# Nanobody variants against uroporphyrin-III C-methyltransferase

Target, uroporphyrin-III C-methyltransferase: MIQVKRIYDSVTEDDGYRVLIDRLWPRGFSKEDAKVDLWMKEIAPSTELRKWFHHDPDKWMEFQQRYKDELVNKKELIDQLLKLEKEKKVITLLFSAKDREKNQAMVLIEVLRDKV

Starting nanobody, numbered sequentially: EVQLVESGGGLVQPGGSLRLSCAASGFDFDDYDMSWVRQAPGKGLEWVATIDDDGITTYYVDSVKGRFTISRDNAKKSLYLQMNSLRAEDTAVYYCARILGIILSRGISVIISHRGQGTLVTVSS

This is the structural model for those sequences.
């Protein structure tokens, strides 16, 4: 099972293995307090793509395609997430963005579910 | 294909220094976090240090903090480890590693995608 959660939401036992997919460490969390099991910053959108998008809803459709294009070159990271899901049974992809629907985690989970 | 070639190991007295180098090829070095890991005789792999892709953020295992410095030169596709105040327990084969992520549960470790053949560091009187 692969699920998505905002890192600022409450930690629960249902989260399973918690994987942070932001390039930058979230503000306001120590590494101990965040309860992150794995920080996979390299699967996050490139710095250029993140800055271009800047959470602009009008750019969402193009962001999705450009991020999917970047993920084509990140097969090792995708394969590692799929292996973790199989081993841990539940993984939770963590993101810090305020928009719960138009963020990189929603794109990544779509890509991962297409390969399951 | 990904190639990582370590060098700079050798025999050194306790309190001495060595500088390890790693030459990377076959991938976009600037896009990856890189680590040094080591394996003491008869032991498993131990994570030593990690540096982010732009060379700014560094992490170290507690036993080497203040003694070891990880660095990189993205123009030369090279990773470095400056080891000062060496101790007998630093004796190991040291590997340059391209990593997939930083494991934060129960201490800091890494998921390795590729590593080189290693360079031996022996700290002995």

All structures here are computed, and the binding outcomes derive from them rather than from measurements.

## CDR2 and CDR3

Q: Suppose the nanobody takes Y to F at position 59 and G to V at position 101. Would that upgrade predicted binding?

A: No, it is a large predicted downgrade. Binder Y59 originally rests against target K31, while binder G101 grazes target L38, W39 and M40. The variant has no reliable bound structure, so neither change can be singled out. The starting design stays.

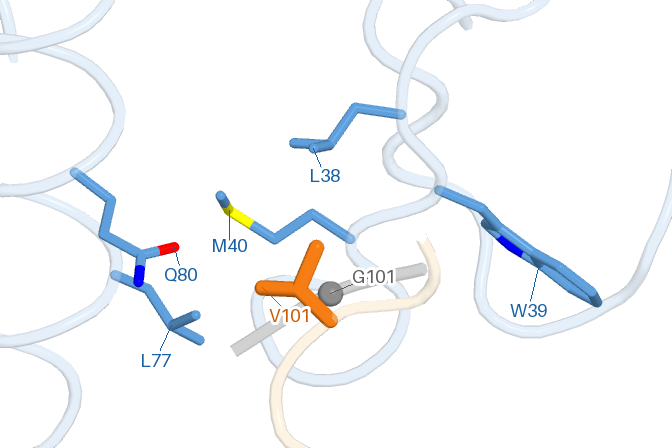
G to V at position 101 near target L38, W39 and M40, with the old residue gray, the new orange and the target blue. Throughout, dashed lines are the polar contacts of just the one model drawn; only those that persist from model to model count as bonds in the text.

Q: Could D to E at position 52 and I to L at position 103 weaken the interaction?

A: Yes, they are predicted to weaken it. Binder E52 keeps the salt bridge to target K41, and binder L103 sits against target L38, which isoleucine only brushes. These contacts do not explain the decline.

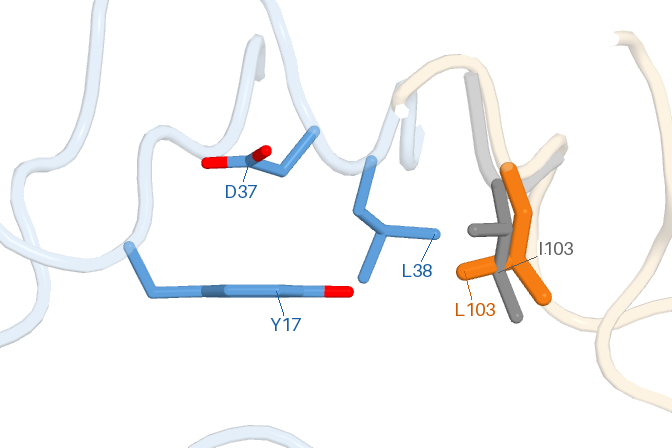
I to L at position 103, with target Y17, D37 and L38.

Q: Before S to T at position 113 goes on the order sheet, does it hurt binding?

A: Yes, predicted binding suffers badly. Binder S113 only skims target E76, yet with threonine no dependable complex emerges. The branched side chain may disturb the base of CDR3.

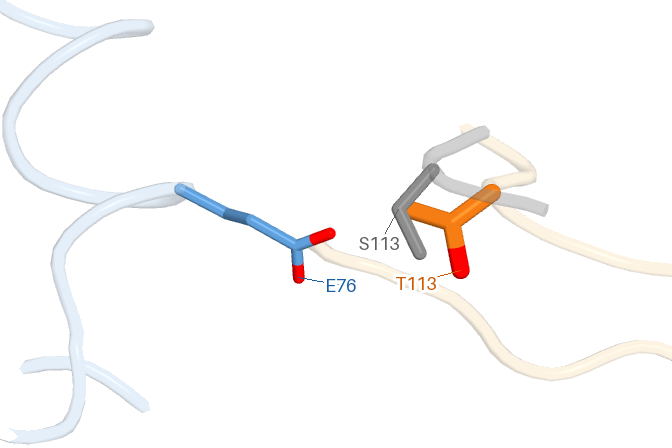
S to T at position 113, with target E76.

Q: Tighter or looser binding after I to L at position 102 and I to M at position 108?

A: Tighter, by prediction, and this becomes the best design so far. Binder L102 keeps the backbone hydrogen bond to target W39 and now also packs against that residue. Binder M108 lightly reaches target K31, whereas isoleucine has no stable partner. Leucine may fit the tryptophan better, but either change could be responsible.

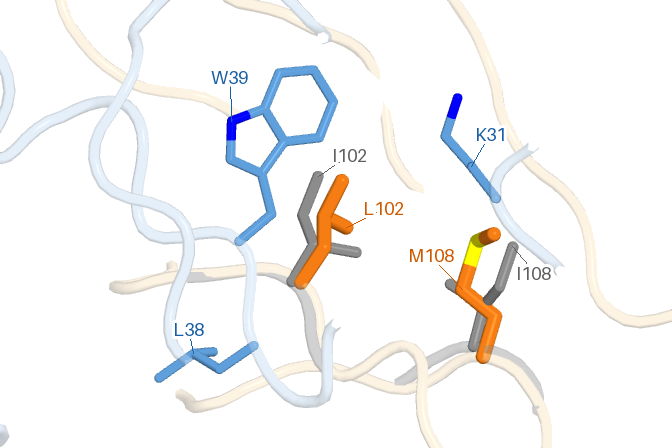
I to L at position 102 and I to M at position 108, with target K31, L38 and W39.

Q: How does predicted affinity respond to Y to L at position 59 and S to H at position 105?

A: Predicted affinity falls. Binder L59 loses the tyrosine's contact with target K31. Binder H105 only grazes target Y17 and D37, whereas serine sits snugly against D37. Either loss of packing could matter.

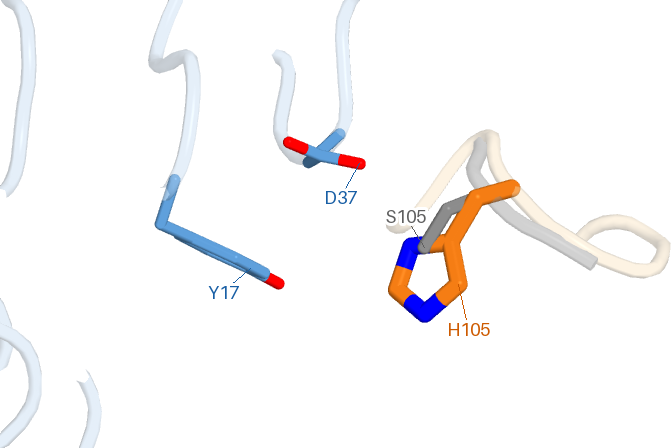
S to H at position 105, with target Y17 and D37.

Q: Suppose we combine I to S at position 99, L to Y at position 102 and S to N at position 105. Is that an upgrade?

A: No, a predicted downgrade. Binder Y102 preserves the contacts with target W39, and binder N105 hydrogen-bonds to target D37. Elsewhere, contacts rearrange around target E42, which binder S99 now brushes. Binder R98 loses its salt bridge to target E76, and binder L100 its packing against target Q80. These losses may outweigh the gains.

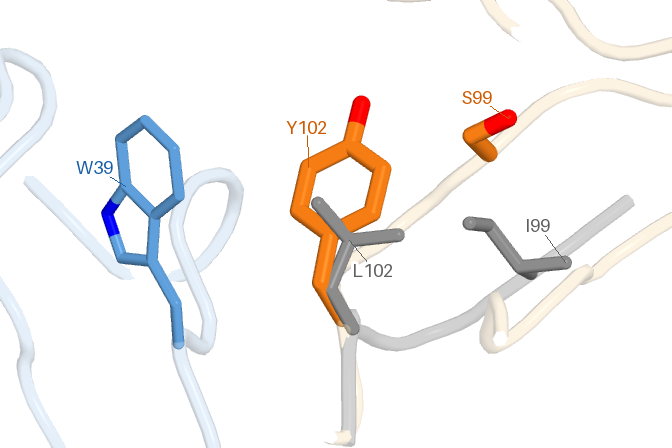
L to Y at position 102 and I to S at position 99, with target W39.

## CDR1, the CDR3 tip and their neighbors

Q: Could D to G at position 30, D to N at position 31 and R to P at position 106 weaken the interaction?

A: Unlikely; they are predicted to strengthen it, and all three carry forward. Binder positions 30 and 106 have no lasting target contact before or after, and position 31 still just grazes target E42. Binder L102 even loses its packing against target W39, so contacts do not explain the gain. Less negative charge near target E42, or a stiffer CDR3, might.

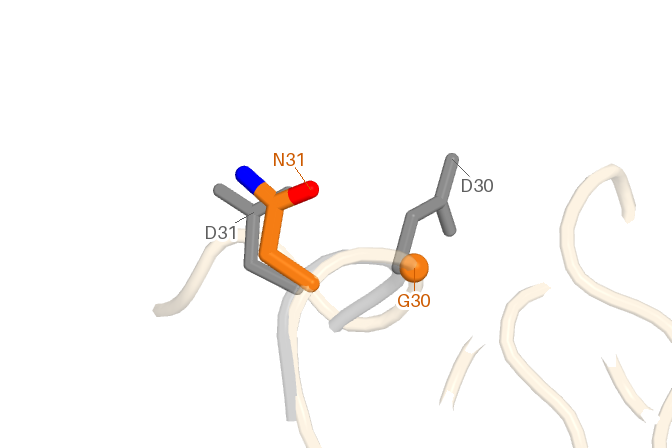
D to N at position 31 and D to G at position 30, with no target residue near enough to draw.

Q: Before ordering D to W at position 53, L to W at position 104 and S to R at position 113, should we expect harm?

A: Yes, predicted binding suffers greatly, and no trustworthy complex results. Beforehand, binder L104 nestles against target W25 and V36 and shares a backbone hydrogen bond with target D37. Binder D53 and S113 lightly meet target R23 and E76, respectively. Every replacement is bulkier, so crowding is plausible, though its location is unknown.

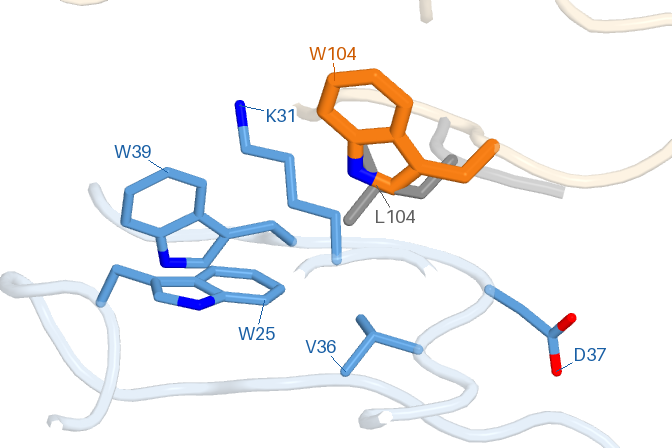
L to W at position 104, with target W25, K31, V36, D37 and W39.

Q: Tighter or looser after D to E at position 33, I to R at position 99 and I to Y at position 103?

A: Much looser, by prediction. In the best design so far, binder D33 forms a salt bridge with target K41, binder I99 has no consistent partner, and binder I103 skims target D37 and L38. The variant cannot be placed reliably on the target, leaving the cause unresolved.

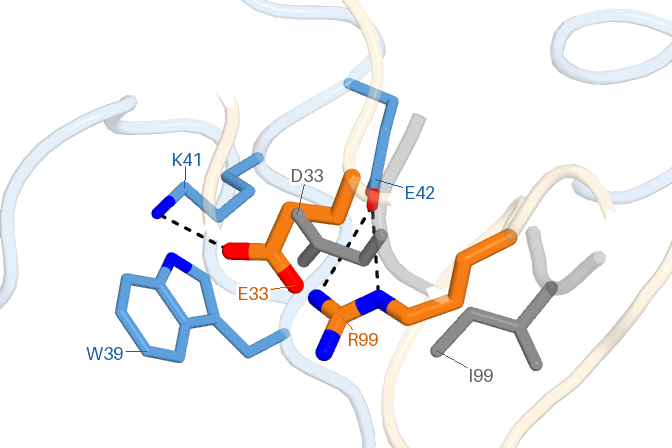
D to E at position 33 and I to R at position 99, with target W39, K41 and E42.

Q: Describe the effect of G to P at position 107 on predicted affinity.

A: Predicted affinity rises, making this the best design so far. Neither residue steadily touches the target, but nearby binder S105 gains a backbone hydrogen bond with target D37. Proline restricts a backbone that glycine leaves flexible, so it may hold the loop in a shape suited to that pairing.

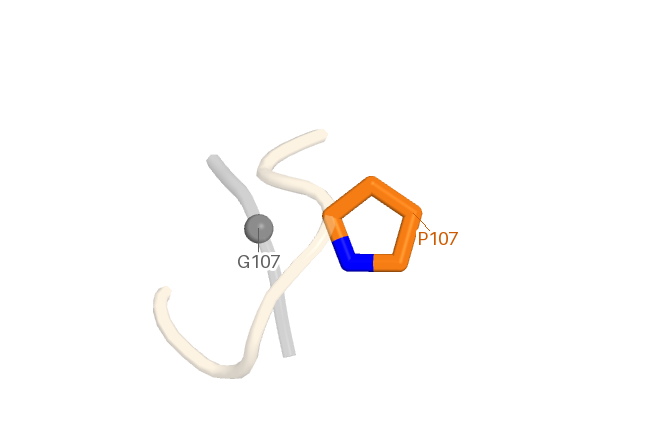
G to P at position 107, with no target residue near enough to draw.

## Around target K41

Q: Suppose someone makes D to L at position 52. Would that be an upgrade?

A: No, the prediction is more of a wash, and the change is not kept. The salt bridge to target K41 gives way to packing against target W39. Binder D33 also packs against target K41, and binder L104 against target K31. The added packing probably offsets the lost charge pair.

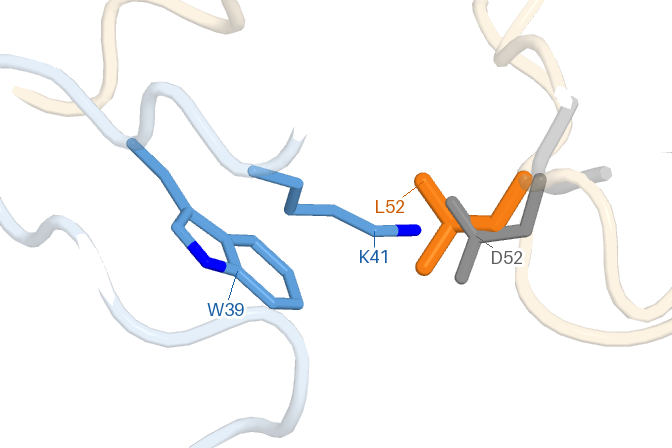
D to L at position 52, with target W39 and K41.

Q: Could D to A at position 33 weaken the interaction?

A: Yes, it is expected to. Binder D33 pairs with target K41 while lying near the similarly negative target E42. Alanine loses the salt bridge and merely brushes E42. The attraction appears to be worth more than relief from that repulsion.

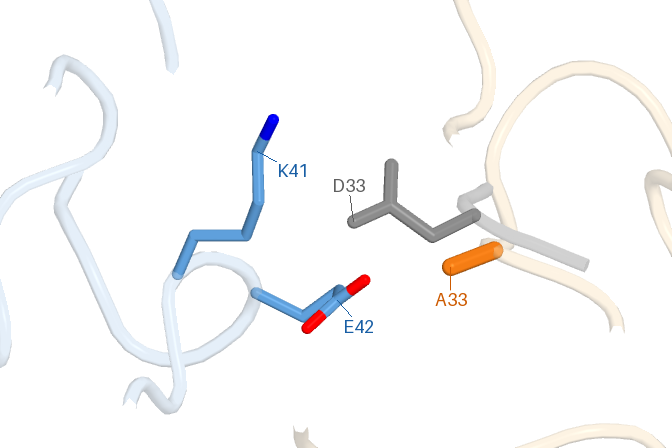
D to A at position 33, with target K41 and E42.

## Along target D37 to E42

Q: Before N to D at position 31 and S to Y at position 105 are ordered, do they hurt binding?

A: Yes, predicted binding suffers severely. Binder Y105 still lies against target D37 but loses serine's backbone hydrogen bond to it. Binder D31 restores a negative charge near target E42. Either could contribute, despite new packing between binder L104 and target W39.

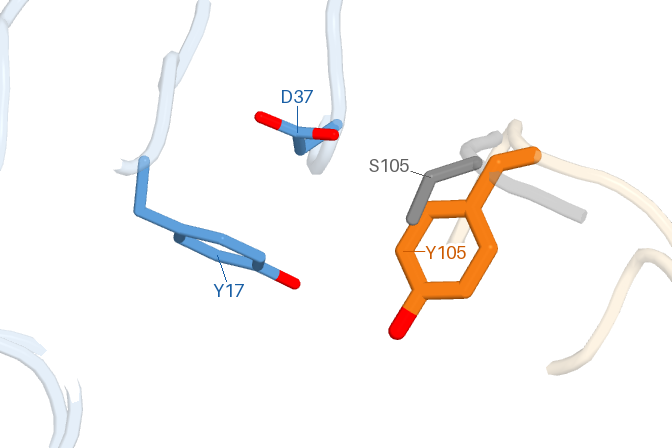
S to Y at position 105, with target Y17 and D37.

Q: Tighter or looser after L to I at position 104?

A: Neither, really, in the prediction, so leucine stays. Binder I104 retains the backbone bond to target D37 and the packing against target V36, while trading target W25 for K31 and W39. This patch seems to accept either shape of medium-sized hydrophobic side chain.

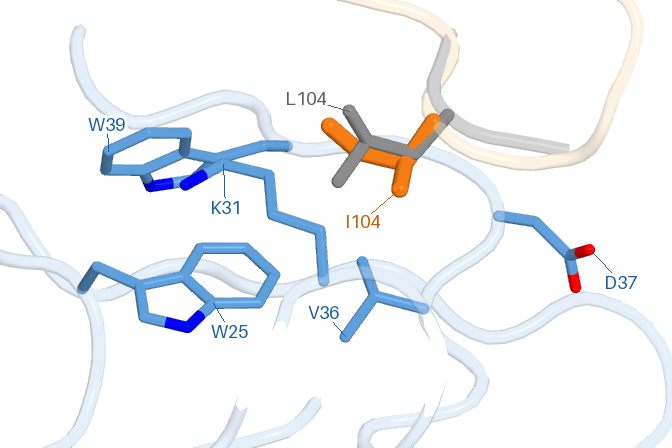
L to I at position 104, with target W25, K31, V36, D37 and W39.

Q: What happens to predicted affinity with D to E at position 33, L to F at position 102 and I to F at position 111?

A: Predicted affinity falls sharply. Locally, binder E33 keeps the salt bridge to target K41, binder F102 adds packing against target W39, and binder F111 still meets target L38 and Q80. However, binder Y59 and L100 lose their packing against target K31 and E76, respectively, and binder S105 loses its backbone bond to target D37. The larger side chains may together push other contacts apart.

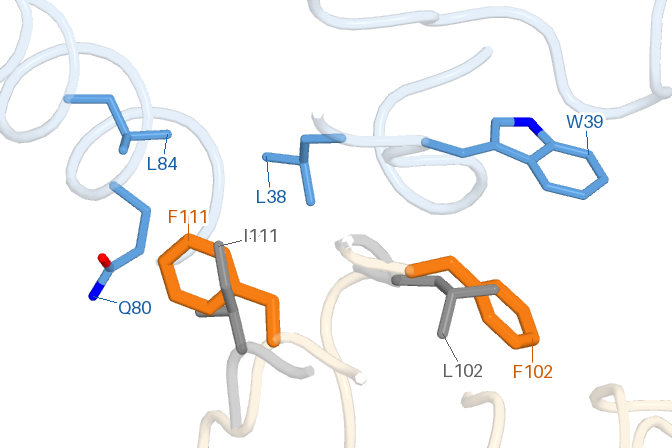
L to F at position 102 and I to F at position 111, with target L38, W39, Q80 and L84.

Q: Suppose G to V at position 101 is made alone. Is that an upgrade?

A: No, a large predicted downgrade. Valine presses against target L38 and M40, which glycine only skims. Binder L100 and I111 both lose their packing against target Q80, and I111 also leaves target L38. Valine seems to act as a wedge, which could also explain the earlier variant containing it.

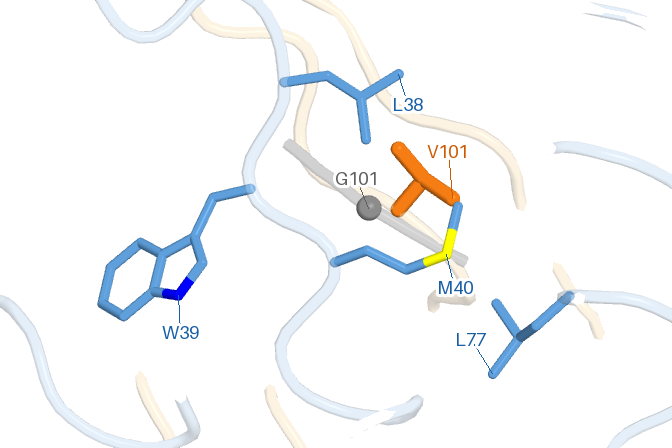
G to V at position 101, with target L38, W39, M40 and L77.

## The whole interface

The best design overall: EVQLVESGGGLVQPGGSLRLSCAASGFDFGNYDMSWVRQAPGKGLEWVATIDDDGITTYYVDSVKGRFTISRDNAKKSLYLQMNSLRAEDTAVYYCARILGLILSPPMSVIISHRGQGTLVTVSS

It carries D to G at position 30, D to N at position 31, I to L at position 102, R to P at position 106, G to P at position 107 and I to M at position 108. Its predicted binding is far better than the starting design's, and its interface is modelled with confidence.

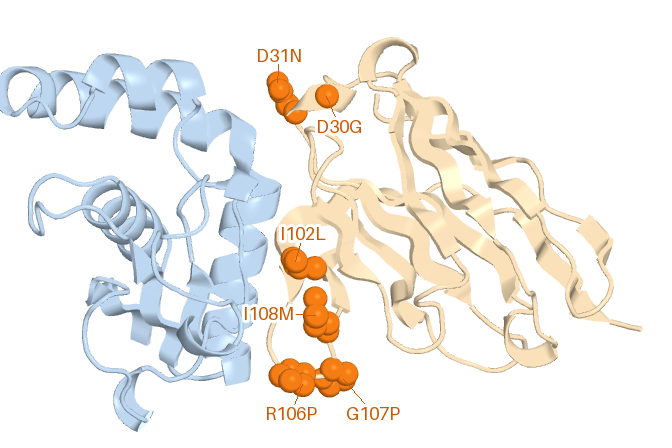
The final complex, with the target pale blue, the binder pale orange and side chains that differ from the start as orange spheres.

The predictions favor a CDR3 that pairs backbone to backbone with the target: binder L102 with target W39, and binder L104 and S105 with target D37. Proline at binder position 107 appears to support this pairing. Aliphatic side chains supply the surrounding packing: binder L100 against target E76, L77 and Q80, binder I111 against target L38 and Q80, and leucine or isoleucine at binder position 104 against target V36.

Outside CDR3, they favor aspartate at binder position 33 for target K41, while binder position 52 accepts aspartate or leucine. Binder D53 pairs with target R23, and binder Y32 and Y59 rest against target E42 and K31, respectively.

In the binder, the predictions argue against replacing G101 with valine, S113 with threonine or D33 with alanine. Aromatics at positions 102, 104 and 111, larger residues at 105 and glutamate at 33 also fare poorly, though each appears only alongside other changes.